The target is a tail protein from Gallibacterium.

Target sequence: MTKVKTDNQKTVTLTTKIKRGENTITDIVINKPNVFALKGLKLVDVLNVDVDAITKLLPRVTSPALTEMEIKSLDIVDFTELATSVITFFIKPDQLETA

Starting nanobody, numbered sequentially along the chain: QVQLVESGGGSVQAGGSLRLSCAASGNIDHVKTMGWFRQAPGKEREGVAALNVLFGFTYYADSVKGRFTVSLDNAKNTVYLQMNSLKPEDTALYYCAATRFFLGPLALRPELYSYWGQGTQVTVSA

In silico complex, binder last:
């Protein structure tokens, strides 16, 4: 059995910068969610990329912490990149089978 | 770096059935979603059905719900589209596509897919 070393962070570079006053945000660090980060959310909704669930989860796990309004305004490719990156933390490469 | 090969297209009378296959090969470990798309003459390519390859969620266009079923054989790295109760308006070139994204409700958006097959023709006569 091969164990894979897993980082607790992943950096996503946005294709469309986020402006906050005079500053811009281009790089988002996603931290591995703990169980507390899932409070009030259903795991199945997160794994199926429910937009409301992802919009509520990302503020809890991003550095800088994104607001829900910023997430709702993302370019669609950036949204799917962030969602895919956070969901990948729930997967070990050799343990998950598709149904 | 992902190769997709469709098969199973053909001609059938309305009410009939066909089963499309899409064999995936190459660097497929990164593929998260696979889908079926179609394009009729004079129309834009549209999503038909898609599947999350890791968690098994499926997505269907309203026009095919209850008639079409997408499924995966992991052992063969092959995605199927079972098409039942076919109608003349289902006539199109059908494409298999794959992406590295988990897409959820966005799974029928063709602009989010990176790898495409050559297509297989489905013709449904009245």
């Amino acid at each position: 059995m091969t164990k894979v070393k897993t980082d607790n962070q992943k950096t996503v570079t946005l294709t469309t910068k986020i402006k906050r006053g005079e500053n811009t945000i281009t790089d988002i660090v996603i931290n591995k969610p703990n169980v507390f980060a899932l409070k009030g959310l259903k795991l199945v909704d997160v794994l199926n990329v429910d937009v409301d669930a992802i919009t509520k989860l990302l503020p809890r796990v991003t550095s800088p912490a994104l607001t829900e309004m910023e997430i709702k305004s993302l370019d669609i490719v950036d949204f799917t990149e962030l969602a895919t990156s956070v969901i990948t933390f729930f997967i070990k490469p050799d343990q998950l089978e598709t149904a | 770096q992902v190769q997709l090969v469709e098969s199973g297209g053909g001609s059938v009378q309305a009410g009939g059935s066909l089963r499309l296959s899409c064999a995936a090969s190459g660097n497929i470990d990164h593929v998260k979603t696979m889908g079926w798309f179609r394009q009729a003459p004079g129309k834009e390519r549209e999503g038909v059905a898609a599947l999350n390859v890791l968690f098994g969620f499926t997505y269907y266009a309203d026009s095919v719900k209850g008639r079409f079923t997408v499924s995966l054989d992991n052992a063969k790295n092959t995605v199927y589209l079972q098409m039942n109760s076919l109608k003349p308006e289902d006539t199109a070139l059908y494409y298999c596509a794959a992406t590295r994204f988990f897409l959820g409700p966005l799974a029928l958006r063709p602009e989010l897919y990176s790898y495409w097959g050559q297509g297989t023709q489905v013709t449904v006569s009245a």

All structures and binding outcomes here are predicted from modelled complexes, not measured.

The first variant makes two replacements, F55Y in CDR2 and F102Y in CDR3. Binder Phe55 rests against target Leu47, Ile87 and Ile91, while binder Phe102 covers target Thr84, Ile87 and Ile91 and hydrogen-bonds to Thr84 through its backbone. The modelled interface deteriorates sharply, and no reliable pose emerges. Burying hydroxyl groups on this greasy patch is probably costly, though either replacement could be responsible.

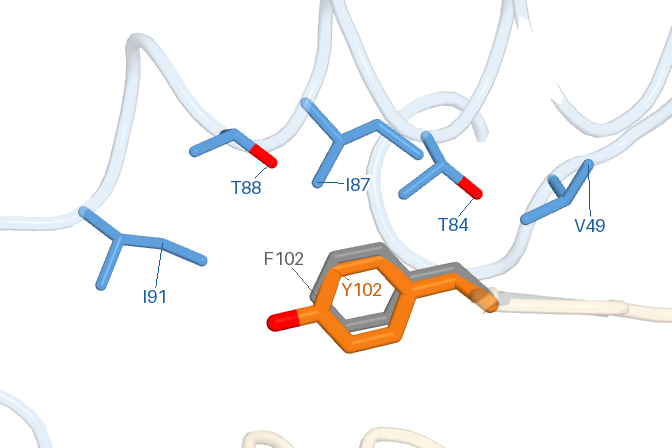
F102Y is overlaid on the parent pose near target Thr84, Ile87 and Ile91, with the old side chain gray, the new one orange and target residues blue. Here and below, any dashes link polar atoms that lie close in one sampled model; the text follows the consensus of the predictions, so the two can differ.

F57L changes a CDR2 ring that lies against target Val44, Leu47 and Asn48. This variant underperforms badly in silico and cannot be placed with confidence. Leucine is still hydrophobic, so the site seems to need the breadth or shape of the phenyl ring as well.

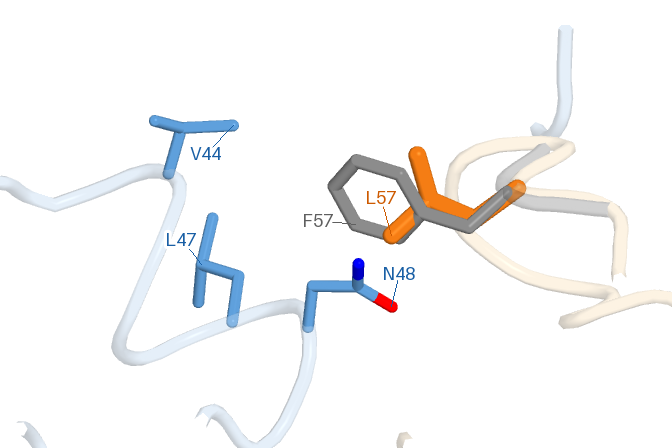
F57L is overlaid on the parent pose beside target Val44, Leu47 and Asn48.

F57E replaces the same ring, together with G104Y at a CDR3 glycine that grazes target Asn48 and Val49. By the model, binding becomes far less likely, and the pose is uncertain. A carboxylate would be poorly solvated among nonpolar side chains, and tyrosine may not fit where glycine does.

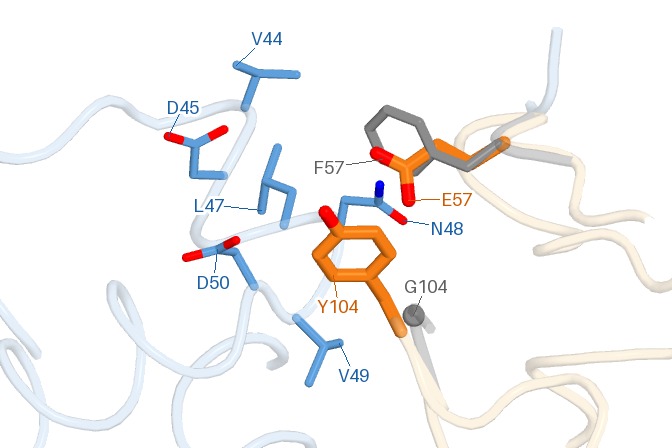
F57E and G104Y are overlaid on the parent pose near target Val44, Leu47, Asn48 and Val49.

The next variant pairs L54F with L106V. Leu54 in CDR2 only brushes target Ile91 and Leu96, whereas Leu106 in CDR3 sits against target Ile76. The pair greatly underperforms in silico, leaving no dependable pose. The shorter valine may fail to reach Ile76, but its effect cannot be separated from that of the new ring.

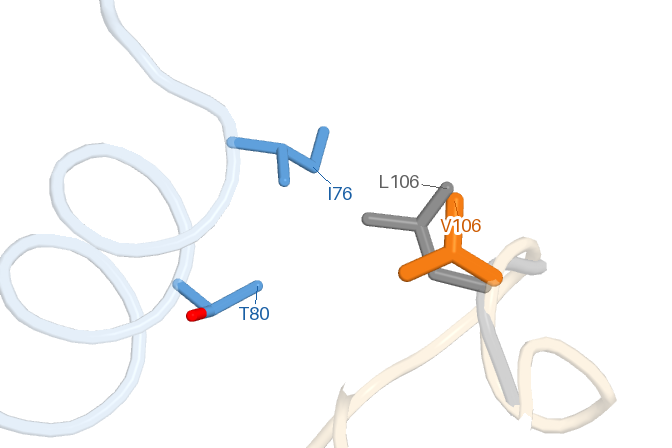
L106V is overlaid on the parent pose near target Ile76 and Thr80.

L54W alone enlarges the leucine that skims target Ile91 and Leu96. The modelled interface improves, and this variant becomes the parent sequence. Binder Trp54 lies against target Ile91, Gln95 and Leu96, so the broad indole probably turns a marginal contact into useful buried surface.

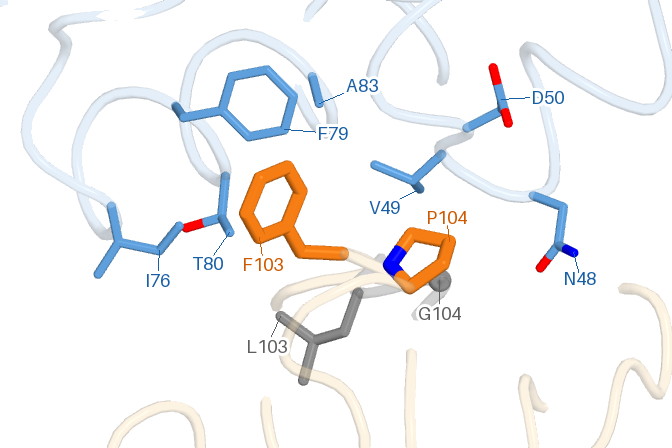
L103F and G104P are overlaid on the parent pose near target Asn48, Val49 and Thr80.

Trial order matters for reading these comparisons: just before L54W, the starting sequence receives L103F and G104P in CDR3, where Leu103 meets target Thr80 and Gly104 skims target Asn48 and Val49. Against the starting sequence, the modelled interface deteriorates severely, with no trustworthy pose, and neither replacement is kept. Proline restricts the backbone and phenylalanine adds bulk, so either could distort the loop.

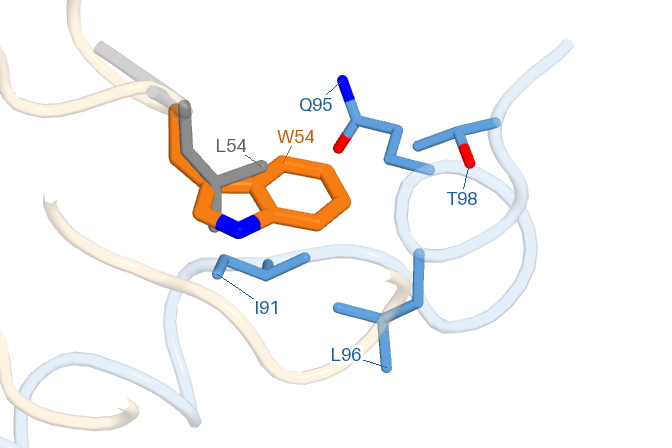
L54W is shown with target Ile91, Gln95 and Leu96.

With Trp54 in place, I28T, F101L and P105S come together. Ile28 in CDR1 has no lasting target contact; in CDR3, Phe101 lies on target Thr80 and Glu81, and Pro105 on target Val49. The variant is far less likely to bind, by the model, and finds no clear pose. Lost ring packing or a loosened CDR3 could explain this.

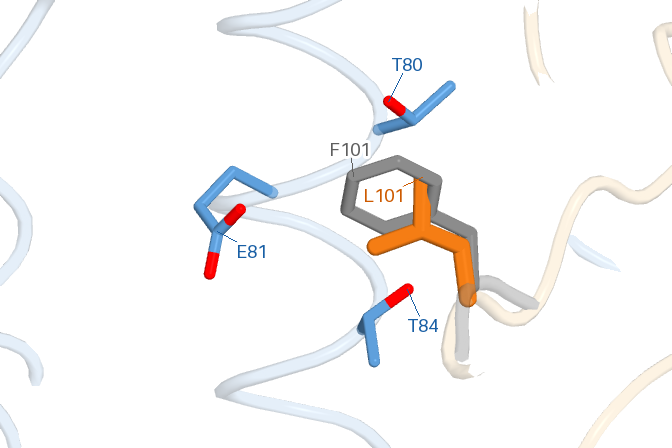
F101L from the triple variant is overlaid on the parent pose near target Thr80, Glu81 and Thr84.

F101L by itself isolates the ring over target Thr80 and Glu81. It underperforms heavily in silico, again without a reliable pose. In this parent sequence, the single replacement is enough to do the damage, perhaps because the interface has little packing to spare.

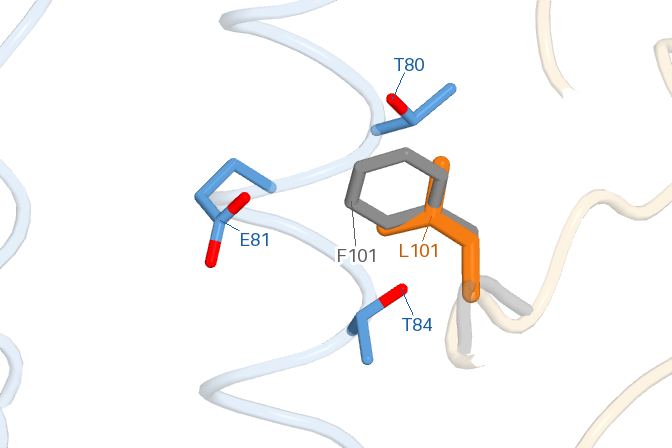
F101L alone is overlaid on the parent pose near target Thr80, Glu81 and Thr84.

Y59S and P105L alter binder Tyr59, which touches and hydrogen-bonds to target Asn48, and binder Pro105, which meets target Val49. The modelled interface deteriorates greatly, and placement is uncertain. Serine is probably too short to reproduce the tyrosine's hydrogen bond, while leucine gives up proline's backbone restraint.

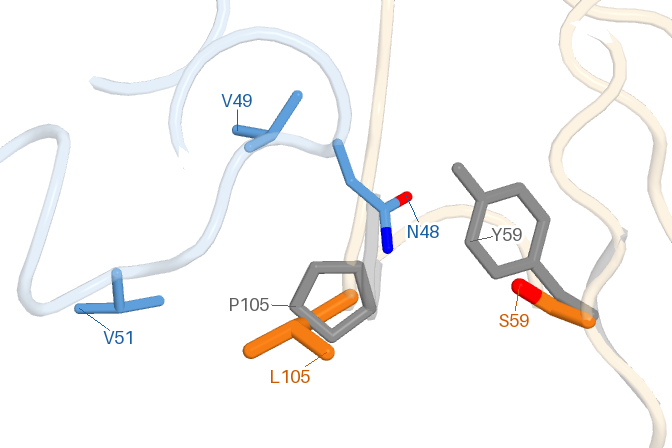
P105L and Y59S are overlaid on the parent pose near target Asn48, Val49 and Val51.

K32Y is next combined with W54I. Lys32 in CDR1 hardly reaches target Thr88 and Ile91, and binder Trp54 spans target Ile91, Gln95 and Leu96. This variant outperforms the parent sequence in silico, and both replacements are carried forward. Tyr32 settles against target Thr84, Thr88 and Ile91, while Ile54 keeps only Ile91. The tyrosine's packing along the helix plausibly outweighs what the indole supplied, although neither replacement is tested alone.

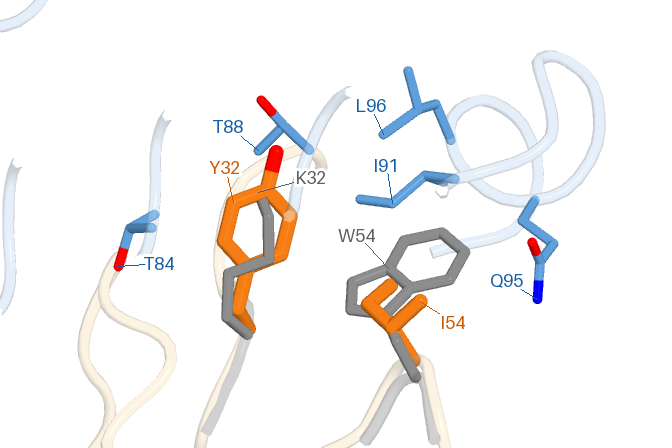
W54I and K32Y are shown with target Thr84, Thr88, Ile91, Gln95 and Leu96.

Y59D and F102N replace the tyrosine bonded to target Asn48 and the phenylalanine over target Thr84, Ile87 and Ile91. The model rates binding as much less likely and offers no firm pose. Small polar side chains probably cannot cover the surfaces that these rings bury.

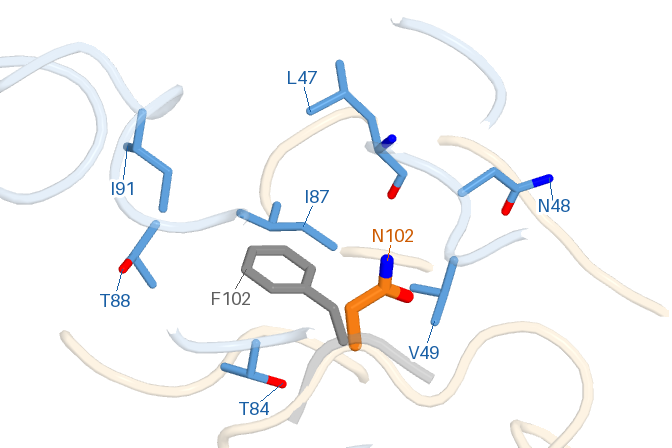
F102N is overlaid on the parent pose near target Thr84, Ile87 and Ile91.

Another variant carries I54L, T99S and F101L. Binder Ile54 touches target Ile91, binder Thr99 has no steady partner, and binder Phe101 meets target Thr80 and Glu81. The modelled interface deteriorates. Leu54 and Leu101 retain those contacts, and Leu101 adds target Thr84; binder His30 also gains target Leu96, and binder Leu112 gains target Ile76 and Val77. However, binder Tyr32 leaves Ile91 and binder Arg100 loses its salt bridge to Glu81, which may outweigh the gains.

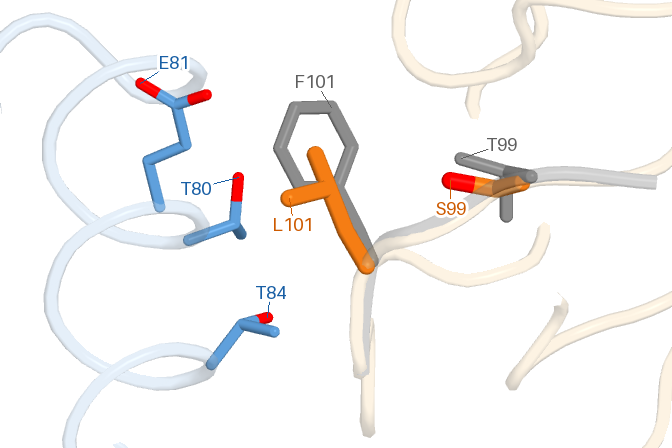
F101L and T99S are shown with target Thr80, Glu81 and Thr84.

F101L with L103F swaps the side chains of two CDR3 residues that both touch target Thr80. In silico, the variant underperforms by a wide margin. Both still reach Thr80, and Leu101 also meets target Glu81 and Thr84, but binder Phe55 loses target Ile91 and binder Pro105 loses target Val49. The swap appears to disturb packing beyond its own site.

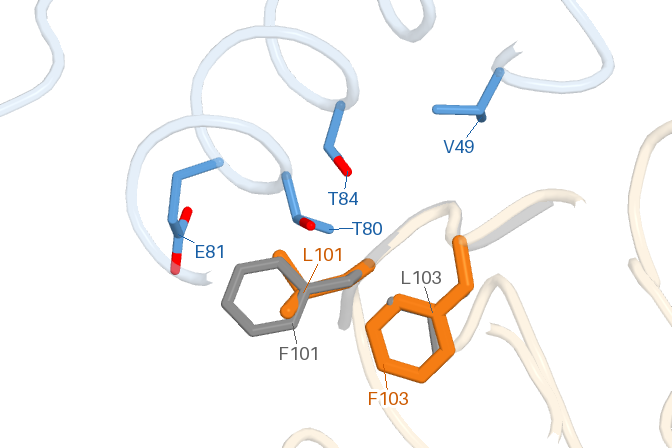
F101L and L103F are shown with target Val49, Thr80, Glu81 and Thr84.

I28D and F101N change a CDR1 residue without steady contacts and the ring over target Thr80 and Glu81. Binding is far less likely, by the model. The pose shifts, neither new residue holds a contact, and binder Tyr59 and Pro105 lose their packing on target Asn48 and Val49, respectively. The contacts do not reveal which replacement drives the shift.

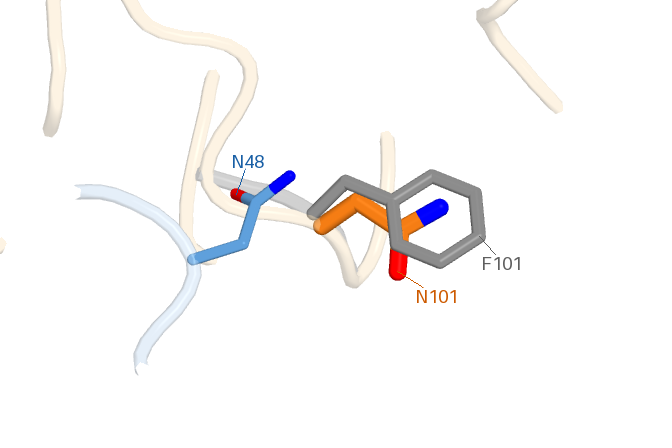
F101N is shown with target Asn48, with the old binder laid onto the new pose.

L106F, L108F and R109F put three phenylalanines into CDR3. Of the old residues, only Leu106 has a steady contact, with target Ile76. The modelled interface improves, and all three enter the parent sequence. Phe106 reaches target Val51, Ile76 and Phe79, Phe109 joins it on Ile76, and binder Leu112 gains target Ile76 and Val77; Phe108 has no lasting partner. Fuller coverage of this hydrophobic patch is the likely benefit, though the credit belongs to the group.

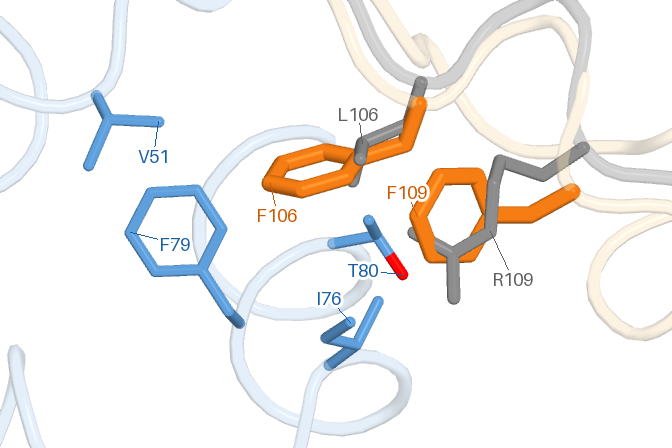
L106F and R109F are shown with target Val51, Ile76, Phe79 and Thr80.

F57W enlarges the ring against target Val44, Leu47 and Asn48, while L103G removes the side chain against target Thr80. The variant strongly underperforms in silico. Trp57 keeps the same partners, but Gly103 only grazes target Val49 and Thr80. Binder Phe106 and Leu112 pick up Thr80, while binder Tyr32 loses target Ile91 and binder Phe55 loses both Ile87 and Ile91. A cavity, a looser loop or the larger ring may unseat the binder from these isoleucines.

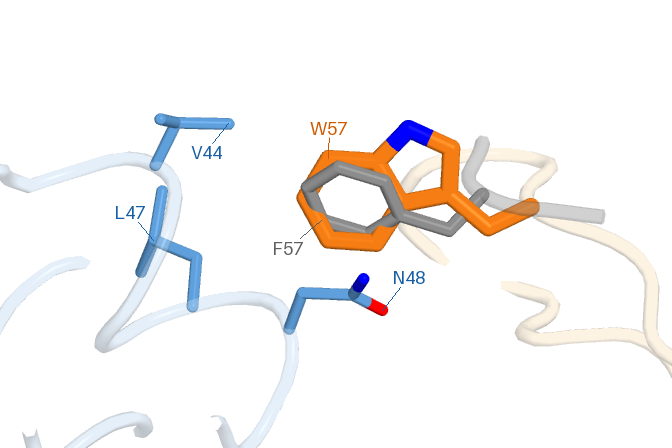
F57W is shown with target Val44, Leu47 and Asn48.

Y59H and F102S return to the hydrogen-bond partner of target Asn48 and the ring over target Thr84, Ile87 and Ile91. The modelled interface deteriorates drastically, leaving no credible pose. Serine could in principle keep the backbone hydrogen bond, so lost ring packing is a plausible cause, as is histidine's shorter reach.

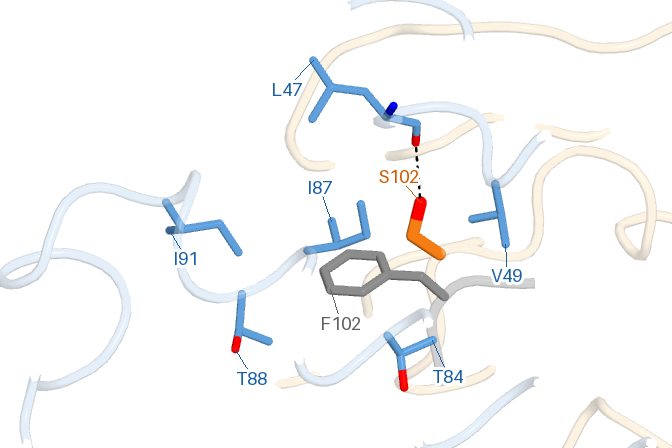
F102S is shown with target Thr84, Ile87 and Ile91.

F55Y is now paired with F101L. Binder Phe55 contacts target Leu47, Ile87 and Ile91, and binder Phe101 contacts target Thr80 and Glu81. By the model, the variant is about as likely to bind as the parent sequence, which is retained. Tyr55 keeps only Leu47, while Leu101 touches Thr80, Glu81 and target Thr84. Since F101L alone was so damaging earlier, the added CDR3 packing may now provide a buffer.

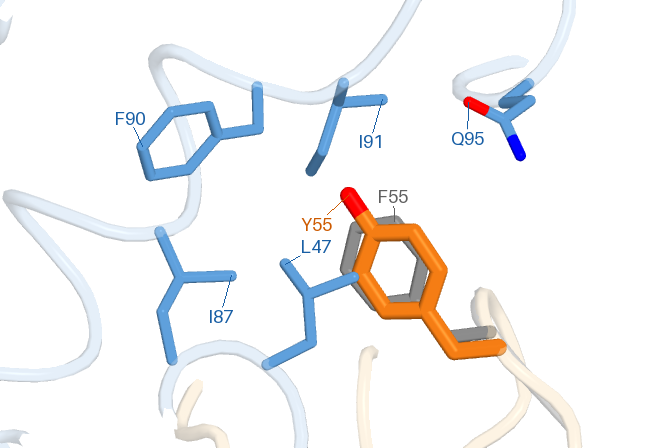
F55Y is shown with target Leu47, Ile87, Phe90 and Ile91.

F101N alone puts a small amide in place of the ring on target Thr80 and Glu81. The modelled interface holds roughly level, and the parent sequence stays. Asn101 touches and hydrogen-bonds to target Thr84, while binder Arg100 loses its salt bridge to Glu81. The new bond may offset the losses in a binder that is well anchored elsewhere.

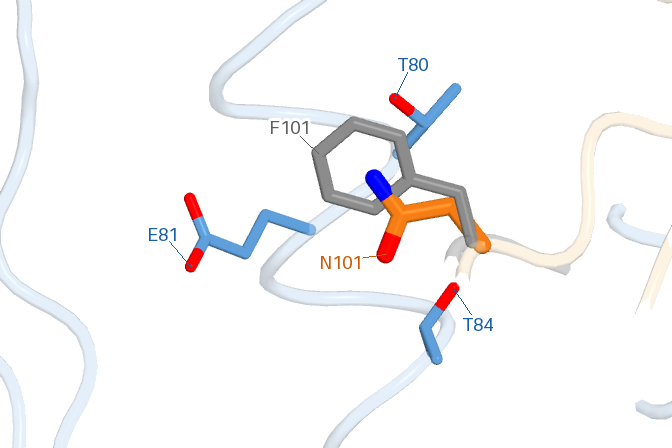
F101N is shown with target Thr80, Glu81 and Thr84.

The best design overall carries K32Y, L54I, L106F, L108F and R109F. It far outperforms the starting nanobody in silico, and its interface is predicted with confidence.

Final sequence: QVQLVESGGGSVQAGGSLRLSCAASGNIDHVYTMGWFRQAPGKEREGVAALNVIFGFTYYADSVKGRFTVSLDNAKNTVYLQMNSLKPEDTALYYCAATRFFLGPFAFFPELYSYWGQGTQVTVSA

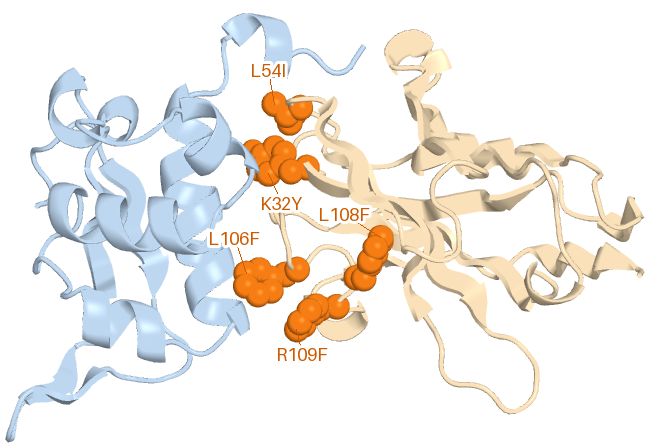
The final complex is shown with the target pale blue, the binder pale orange and side chains that differ from the start as orange spheres.

The predictions favor broad hydrophobic and aromatic coverage of this target. Binder Phe55, Phe102 and Tyr32 together cover the helical face bearing target Thr84, Ile87, Thr88 and Ile91, supported by tryptophan or isoleucine at binder position 54. Around target Val44, Leu47 and Asn48, the favored binder residues are phenylalanine at 57 and a hydrogen-bonding tyrosine at 59. Binder Phe106, Phe109 and Leu112 extend coverage around target Ile76, while binder Leu103, Gly104 and Pro105 are best left intact beside target Thr80 and Val49.

Binder Arg100 supplies a salt bridge to target Glu81, and Phe101 is the safest neighbor for it, although both the bridge and that ring appear dispensable once CDR3 carries the added phenylalanines. The predictions argue against shrinking binder Phe57 and, on the weaker evidence of combined replacements, against polar groups at 102, shorter side chains at 59 and remodelling of positions 103 to 105.